Engineer: The target is a FAS1-like dehydratase domain-containing protein from Sordariomycetes.

Target sequence: MAVQCSTTGRHLRHLLRRPRCICSSAISPRFLTTGAAADAHEAADQMLRTFEGKTATRRQMIDGNQLQKLCITLGRKHLWPDLDVSTGTAPPRGTPLPPGYHLVYFTPSDLEGALGADGSDRTFNAPAPFTRRMWAGGRMRWFHEARLRVGEEVEERTKLVGATAKKSRDGSEMILVEVEKEFWGERGLSLVDQRSWIFRPEALPAAATTTRHDTRSNQPHAALTHGKSEVRDLRPQSTYSNAAAEGAFPERHLSWSPVALFRFSALTFNAHMIHYNESWTRSVEGHPNVVVHGPLNLITMMDYWRDVHGEGGRLHAKQVAYRALSPIYAGESYKISSSTSSDGGDGSSRNSEHPRHELLVKKGQTICMRGEILGHR

Starting minibinder: MLSREEKEEFFRELIEKLDERDREEARRIFRRYINGEISSRELKKALLNLVDSIEVIMDVVFLHRDFTGL

This is the structural model for those sequences.
């Protein structure tokens, strides 16, 4: 009955048993570590004891409105060649999800009090002091006959696969963490999404004071006053020795405004301040500007692939393996390009049923993400 | 699950990414795996102790699952 008062009726109630009924709506401790670790080995062991053997399960409907908002955020008029999303009508039930678009579903569901001080989701995180998480790479494998579609209720199953301490030659420590997600739709297992994270300890503050000051004084504020996002395909330009450039695949040139990054944070329910809080990101994290989301980089790489190589949907993504190597910041121009992967698997990998493409996401000469996509007709 | 030939190709590609000074040790570790002296989990751990670049670390991270299909 009315014992539903807040804090469960401190005044109304009640002497009856009140063990922990107060607001344990905070996330289950099953997916949080609880104490600091002395080194990487202890941290990895704590993660294994805490998470191994447990599966986090969520169910979510793949709604068309979220998908429409993602397309608009990406600057896309068409989700698929024959499906215009710019007219105010969401993709209808049955619309297949493009590869990578699951990344804006099954987003964090924590109450604010469970988030890190920087707004980040802490689920599956390493214990202190290994608090700096980096999404370093992963693999995805799609089962085309069971691909996810708008209107399906989908079950996400997530588990820790491994946690491994590593010490570099210079003595620095890190923890290599593998998490696996399975997505089960109405037709069965649709997708396996394996993620690799690296956790590093916090930097010591004493040595960084002068460096942070110098970094702050040199940072431009290029994106503050304008700069809409751009996504544009360009034909490879002829060079002086240009015979090899003819027949090359298009290059996609991109930049993301802070507005687009805010929209993407909202779509992913991602409150990590490095993506939207310029002051904190510059002064605390030492970045020159807010950071483009790793999932956004991966989605745009997959979008490039399906637009350039996907033959209107006749070539499907079967697998991707990718590495996230360097950040991209709001307002920065970068590009995505591809090539066929034929040398190492000479003859056998040139099978037209399973074409293989290498993808590079580059900012100038810096490779920010590398991918390899196996297709299937 | 990778075949013996696919595992050897994986290793051939891996070794080309290593610093020259580390290649012989990597070959020794892989030979022990092929000879049945160590498991794929032990192979993964030994290679992770040897490599430092993030790109190469990511090649090794999924090794046990790729080699066994688990």
């Amino acid at each position: 009955m009315a014992v539903q008062c807040s804090t469960t009726g401190r005044h109304l109630r009640h002497l009856l048993r009140r063990p922990r009924c107060i607001c344990s709506s905070a996330i289950s401790p099953r997916f949080l570590t609880t104490g600091a670790a002395a080194d990487a080995h202890e941290a990895a062991d704590q993660m294994l004891r805490t998470f191994e053997g447990k599966t986090a399960t969520r169910r979510q409907m793949i709604d068309g409105n979220q998908l429409q908002k993602l397309c608009i955020t990406l600057g896309r008029k068409h989700l698929w060649p024959d499906l215009d999303v710019s007219t105010g009508t969401a993709p209808p039930r049955g619309t297949p999800l493009p590869p990578g678009y699951h990344l804006v579903y099954f987003t964090p569901s924590d109450l604010e009090g469970a988030l890190g001080a920087d707004g980040s989701d802490r689920t599956f995180n390493a214990p202190a002091p290994f608090t700096r998480r980096m999404w370093a790479g992963g693999r995805m494998r799609w089962f085309h006959e069971a691909r996810l579609r708008v209107g399906e209720e989908v079950e996400e199953r997530t588990k820790l696969v491994g946690a491994t301490a590593k010490k570099s030659r210079d003595g620095s420590e890190m923890i290599l963490v593998e998490v696996e997600k399975e997505f089960w739709g109405e037709r069965g297992l649709s997708l396996v999404d394996q993620r690799s994270w690296i956790f590093r300890p916090e930097a010591l503050p004493a040595a960084a004071t002068t460096t942070r000051h110098d970094t702050r004084s040199n940072q431009p504020h290029a994106a503050l006053t304008h700069g809409k996002s751009e996504v544009r395909d360009l034909r490879p330009q002829s060079t002086y020795s240009n015979a090899a450039a003819e027949g090359a695949f298009p290059e996609r040139h991109l930049s993301w405004s802070p507005v687009a990054l805010f929209r993407f944070s909202a779509l992913t329910f991602n409150a990590h301040m490095i993506h939207y809080n310029e002051s904190w990101t510059r002064s605390v994290e030492g970045h020159p500007n807010v950071v483009v989301h790793g999932p956004l980089n991966l989605i745009t790489m997959m979008d490039y692939w399906r637009d350039v190589h996907g033959e209107g949907g006749r070539l499907h993504a079967k697998q991707v393996a990718y590495r996230a190597l360097s950040p991209i910041y709001a307002g920065e121009s970068y590009k995505i390009s591809s090539s066929t992967s034929s040398d190492g698997g000479d003859g056998s990998s040139r099978n037209s049923e399973h074409p293989r493409h290498e993808l590079l996401v580059k900012k100038g000469q810096t490779i920010c993400m590398r991918g390899e996509i196996l297709g299937h007709r | 699950m990778l075949s013996r030939e696919e595992k050897e190709e994986f290793f051939r590609e891996l070794i080309e990414k290593l610093d020259e000074r580390d290649r012989e040790e990597a070959r020794r570790i892989f030979r022990r795996y092929i000879n049945g002296e160590i498991s794929s989990r032990e192979l993964k751990k030994a290679l992770l102790n040897l490599v430092d670049s993030i790109e190469v670390i990511m090649d090794v991270v999924f090794l046990h699952r790729d080699f066994t299909g688990l």

Analyst: All structures and binding outcomes here come from computation, not from experimental measurement.

Engineer: In helix 3, the binder's Leu48 rests against the target's Leu176 and makes a backbone hydrogen bond to its Lys166. What does L48K do?

Analyst: It is predicted to bind far worse, so the starting design remains the baseline. No reliable placement on the target emerges. A positive charge probably suits neither the nonpolar Leu176 nor the similarly charged Lys166.

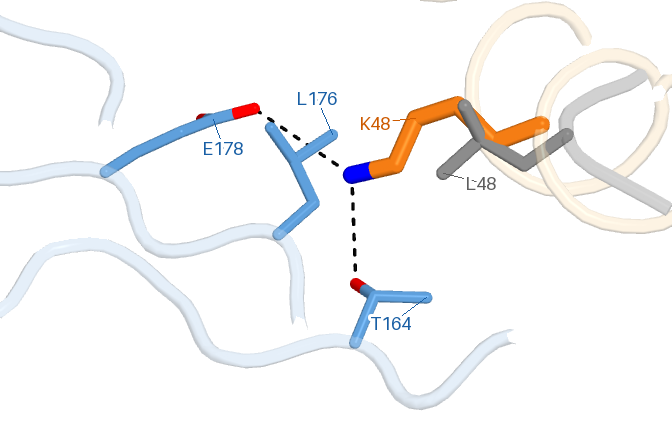
L48K beside target Thr164, Leu176 and Glu178, with the old side chain gray, the new one orange and target residues blue. Only one of the repeated predictions is pictured each time, with dashes for its possible hydrogen bonds; a bond that most other predictions lack is treated as absent in the text.

Engineer: Binder Met58, in helix 4, lies across the target's Ala136, Gly137, Ser196 and Arg323. How does M58F fare?

Analyst: Predicted binding is essentially unchanged, and Met58 stays. The ring keeps Ala136 and Arg323 but trades Gly137 and Ser196 for Ile198, suggesting that this patch accepts either large hydrophobic side chain.

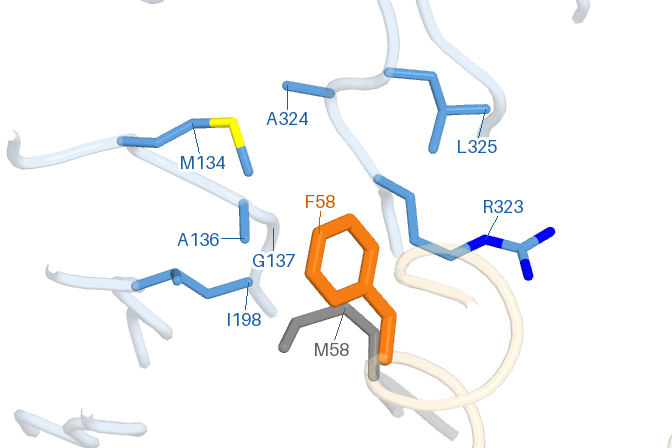
M58F with target Ala136, Gly137, Ile198 and Arg323.

Engineer: What about E9S, in helix 1, where the binder's Glu9 has no consistent contact with the target?

Analyst: The prediction is about level, so the baseline stands. Serine makes no lasting contact either. Elsewhere, binder Arg21 meets target Arg169 and binder Ile54 leaves target Met134, with no evident net effect.

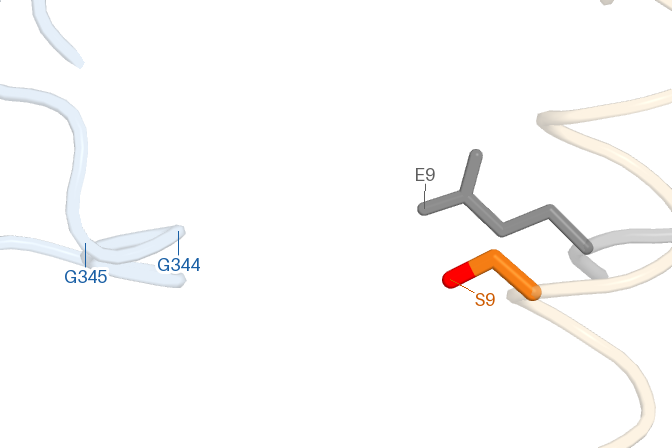
E9S with target Gly344 and Gly345.

Engineer: Ile54, in the binder's helix 4, touches the target's Met134 and Ile198. Does I54L matter?

Analyst: It leaves predicted binding much the same and is not kept. Leucine contacts target Leu325 instead, so one hydrophobic contact plausibly makes up for another.

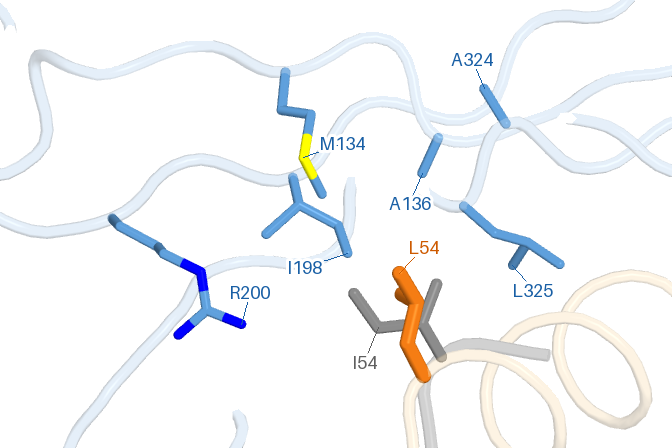
I54L among target Met134, Ile198 and Leu325.

Engineer: Further along that helix, binder Arg65 forms a salt bridge with target Glu180. What happens with R65Q?

Analyst: This variant comes out far ahead in the prediction and becomes the baseline. Gln65 hydrogen-bonds to target Gln194. Binder Glu55 also gains a salt bridge to target Arg323, and binder Arg21 contacts target Arg169. The target's Arg139 and Arg141 lie near position 65, so removing a positive charge may relieve more repulsion than the old salt bridge offset.

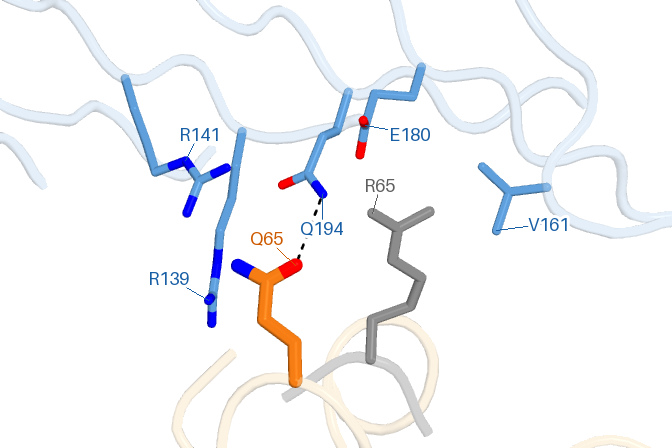
R65Q with target Arg139, Arg141, Glu180 and Gln194.

Engineer: Binder Glu55, also in helix 4, now pairs with target Arg323 and Arg370 and makes a backbone hydrogen bond to Arg323. And with E55D?

Analyst: Predicted binding is improved, and the mutation joins R65Q in the baseline. Asp55 keeps those interactions and adds contact with target Leu325. Binder Asp52 gains a hydrogen bond to target Ser168, while binder Leu48 and Ile57 lose their links to target Lys166. The shorter acid may let the helix sit more snugly against the arginines.

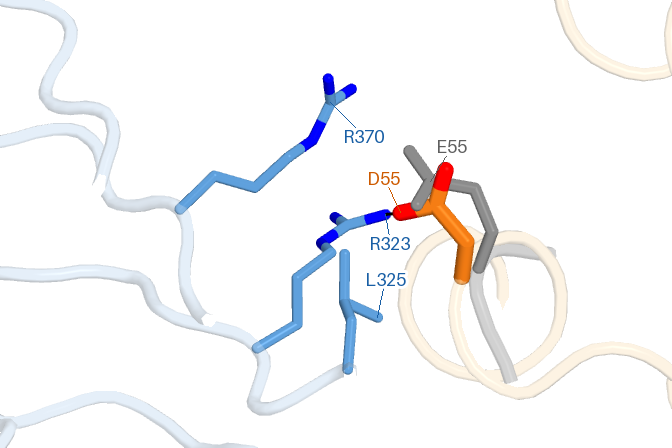
E55D with target Arg323, Leu325 and Arg370.

Engineer: Binder Gln65 hydrogen-bonds to target Gln194. With Asp55 in place, what does the reversal Q65R do?

Analyst: It is a poorer predicted binder, so glutamine stays. Arginine regains the salt bridge to target Glu180 and touches Gln194, but without the hydrogen bond. This again suggests that a neutral polar group suits these arginine-rich surroundings better, even at the cost of a salt bridge.

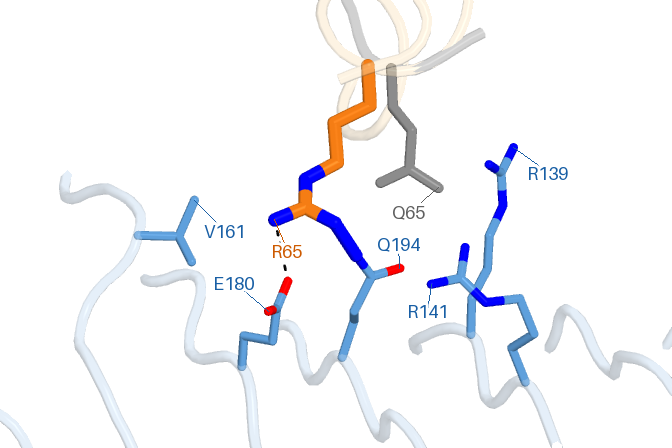
Q65R with target Arg139, Arg141, Glu180 and Gln194.

Engineer: The binder's Asp55 engages the target's Arg323, Arg370 and Leu325. How does D55Y compare?

Analyst: It falls far behind in the prediction and is dropped. The variant has no dependable bound arrangement. Tyrosine cannot form the salt bridges, which is the likely cause, and its bulk may add to the problem.

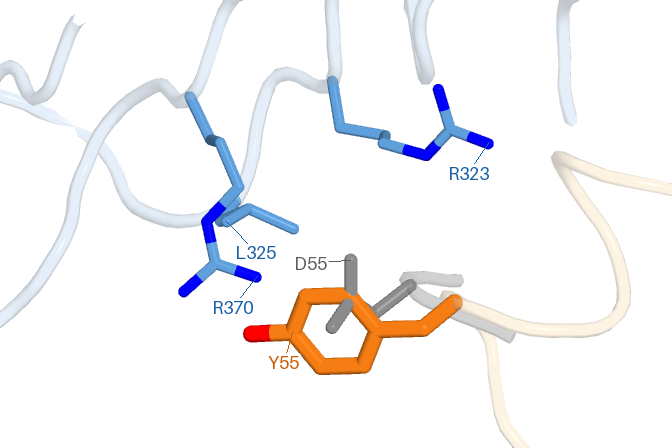
D55Y with target Arg323, Leu325 and Arg370.

Engineer: In helix 2, binder Arg21 leans against target Arg169, bringing like charges together. What comes of R21F?

Analyst: Predicted binding hardly moves, and Arg21 is retained. Phenylalanine keeps the contact without the charge, but binder Lys17 now approaches target Arg323. Either the original repulsion costs little, or the new one cancels the relief.

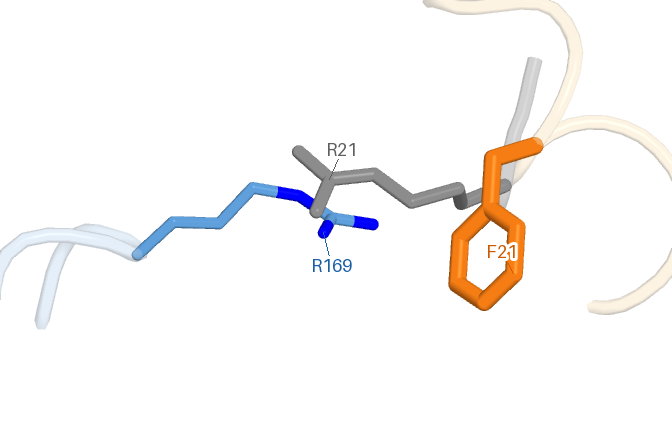
R21F beside target Arg169.

Engineer: In the baseline, binder Leu48 touches only target Leu176. What is the result of L48V?

Analyst: It is predicted to bind better and is carried forward. Val48 keeps Leu176, touches target Lys166 and restores the backbone hydrogen bond to it. Binder Asn49 now contacts Lys166 too and hydrogen-bonds to the target backbone at Ala165 and Lys167, although binder Asp52 loses its bond to target Ser168. A smaller nonpolar side chain seems to let helix 3 settle closer to this strand.

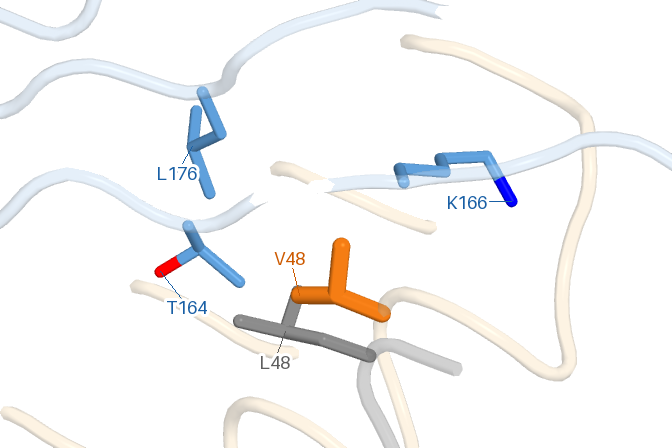
L48V with target Thr164, Lys166 and Leu176.

Engineer: Binder Asp55 still has its salt bridges to target Arg323 and Arg370, and its contact with Leu325. What about D55F?

Analyst: The mutation is predicted to impair binding severely, so aspartate stays. Phe55 retains the Leu325 contact and the backbone hydrogen bond to Arg323, but the salt bridges vanish. Taken with the tyrosine result, this points to negative charge as the main requirement here.

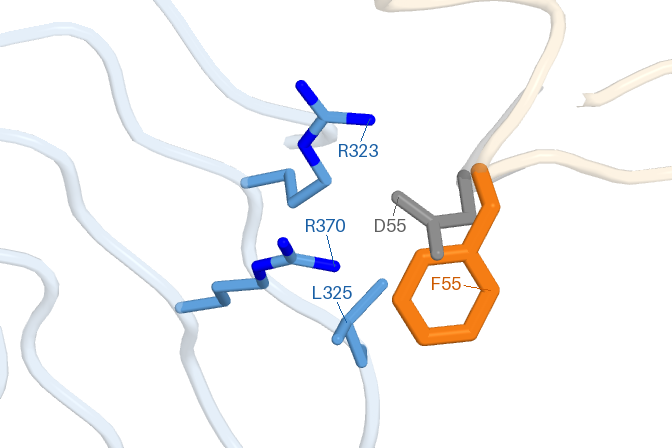
D55F with target Arg323, Leu325 and Arg370.

Engineer: Near the end of helix 4, binder Asp66 forms a salt bridge with target Arg139. How does D66N do?

Analyst: Predicted binding is about the same, and the baseline keeps Asp66. Asparagine hydrogen-bonds to Arg139, so a polar partner appears to be enough, whether charged or not.

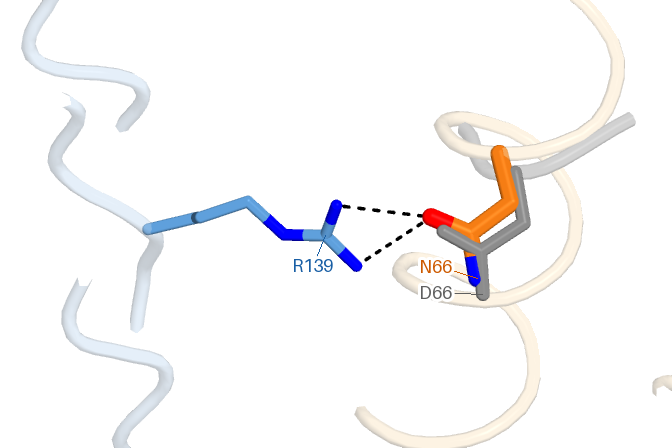
D66N beside target Arg139.

Engineer: In the loop between helices 3 and 4, binder Asp52 pairs with target Lys166 and Arg169. What does D52F give?

Analyst: A far poorer predicted binder, which is set aside. Its position on the target is uncertain, so no new contacts can be trusted. Presumably the bulky, uncharged ring leaves those basic side chains without their shared acidic partner.

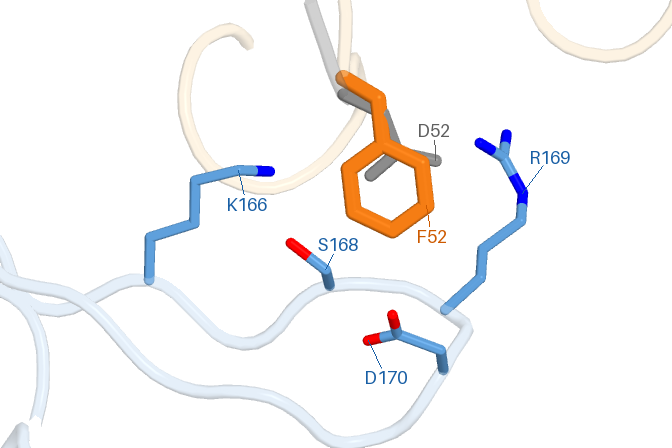
D52F, laid onto the earlier design's pose, with target Lys166, Ser168, Arg169 and Asp170.

Engineer: Binder Ile57, in helix 4, sits against target Lys166 and Leu176. What happens with I57L?

Analyst: Predicted binding is reduced, so isoleucine remains. Leucine holds Leu176 but loses Lys166. Helix 3 also gives up contacts: binder Lys45 with target Thr164, Val48 with target Lys166, and Asn49 with the backbone of target Ala165. Isoleucine's branching close to the backbone may support the fit of both helices along this strand.

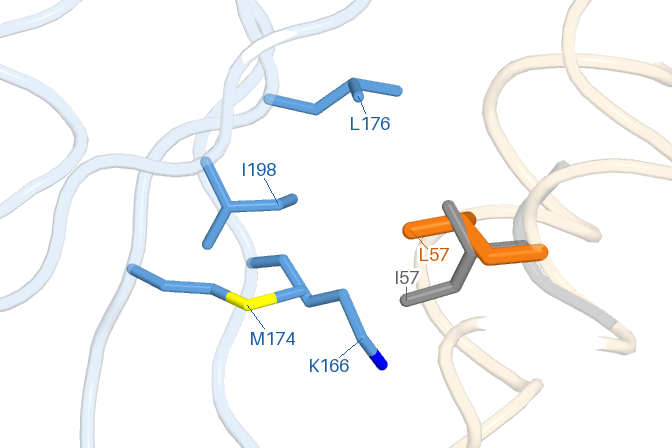
I57L with target Lys166, Met174, Leu176 and Ile198.

Engineer: Which design is best overall?

Analyst: The one carrying L48V, E55D and R65Q. It is predicted to bind far better than the starting design, and its interface is modelled with confidence.

Final sequence: MLSREEKEEFFRELIEKLDERDREEARRIFRRYINGEISSRELKKALVNLVDSIDVIMDVVFLHQDFTGL

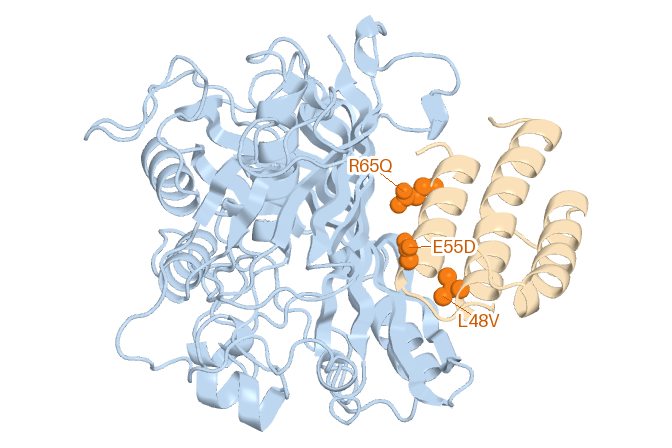
The whole final complex, with the target pale blue, the binder pale orange and side chains that differ from the start as orange spheres.

Engineer: So what does this target want from a binder?

Analyst: The predictions favor acids facing its basic clusters: binder Asp52 against target Lys166 and Arg169, and binder Asp55, in preference to glutamate, against target Arg323 and Arg370. At binder position 65 they favor neutral glutamine, which in the final design hydrogen-bonds to target Arg139 and Gln194.

Around target Lys166 and Leu176, nonpolar shape appears to matter, with valine preferred at binder position 48 and isoleucine at 57. The patch around target Ala136 and Ile198 is more tolerant, accepting isoleucine or leucine at binder position 54 and methionine or phenylalanine at 58. The substitutions at binder positions 9, 21 and 66 make little predicted difference.

The changes to avoid, on these predictions, are aromatic rings replacing the acids at 52 or 55, lysine at 48, arginine at 65 and leucine at 57.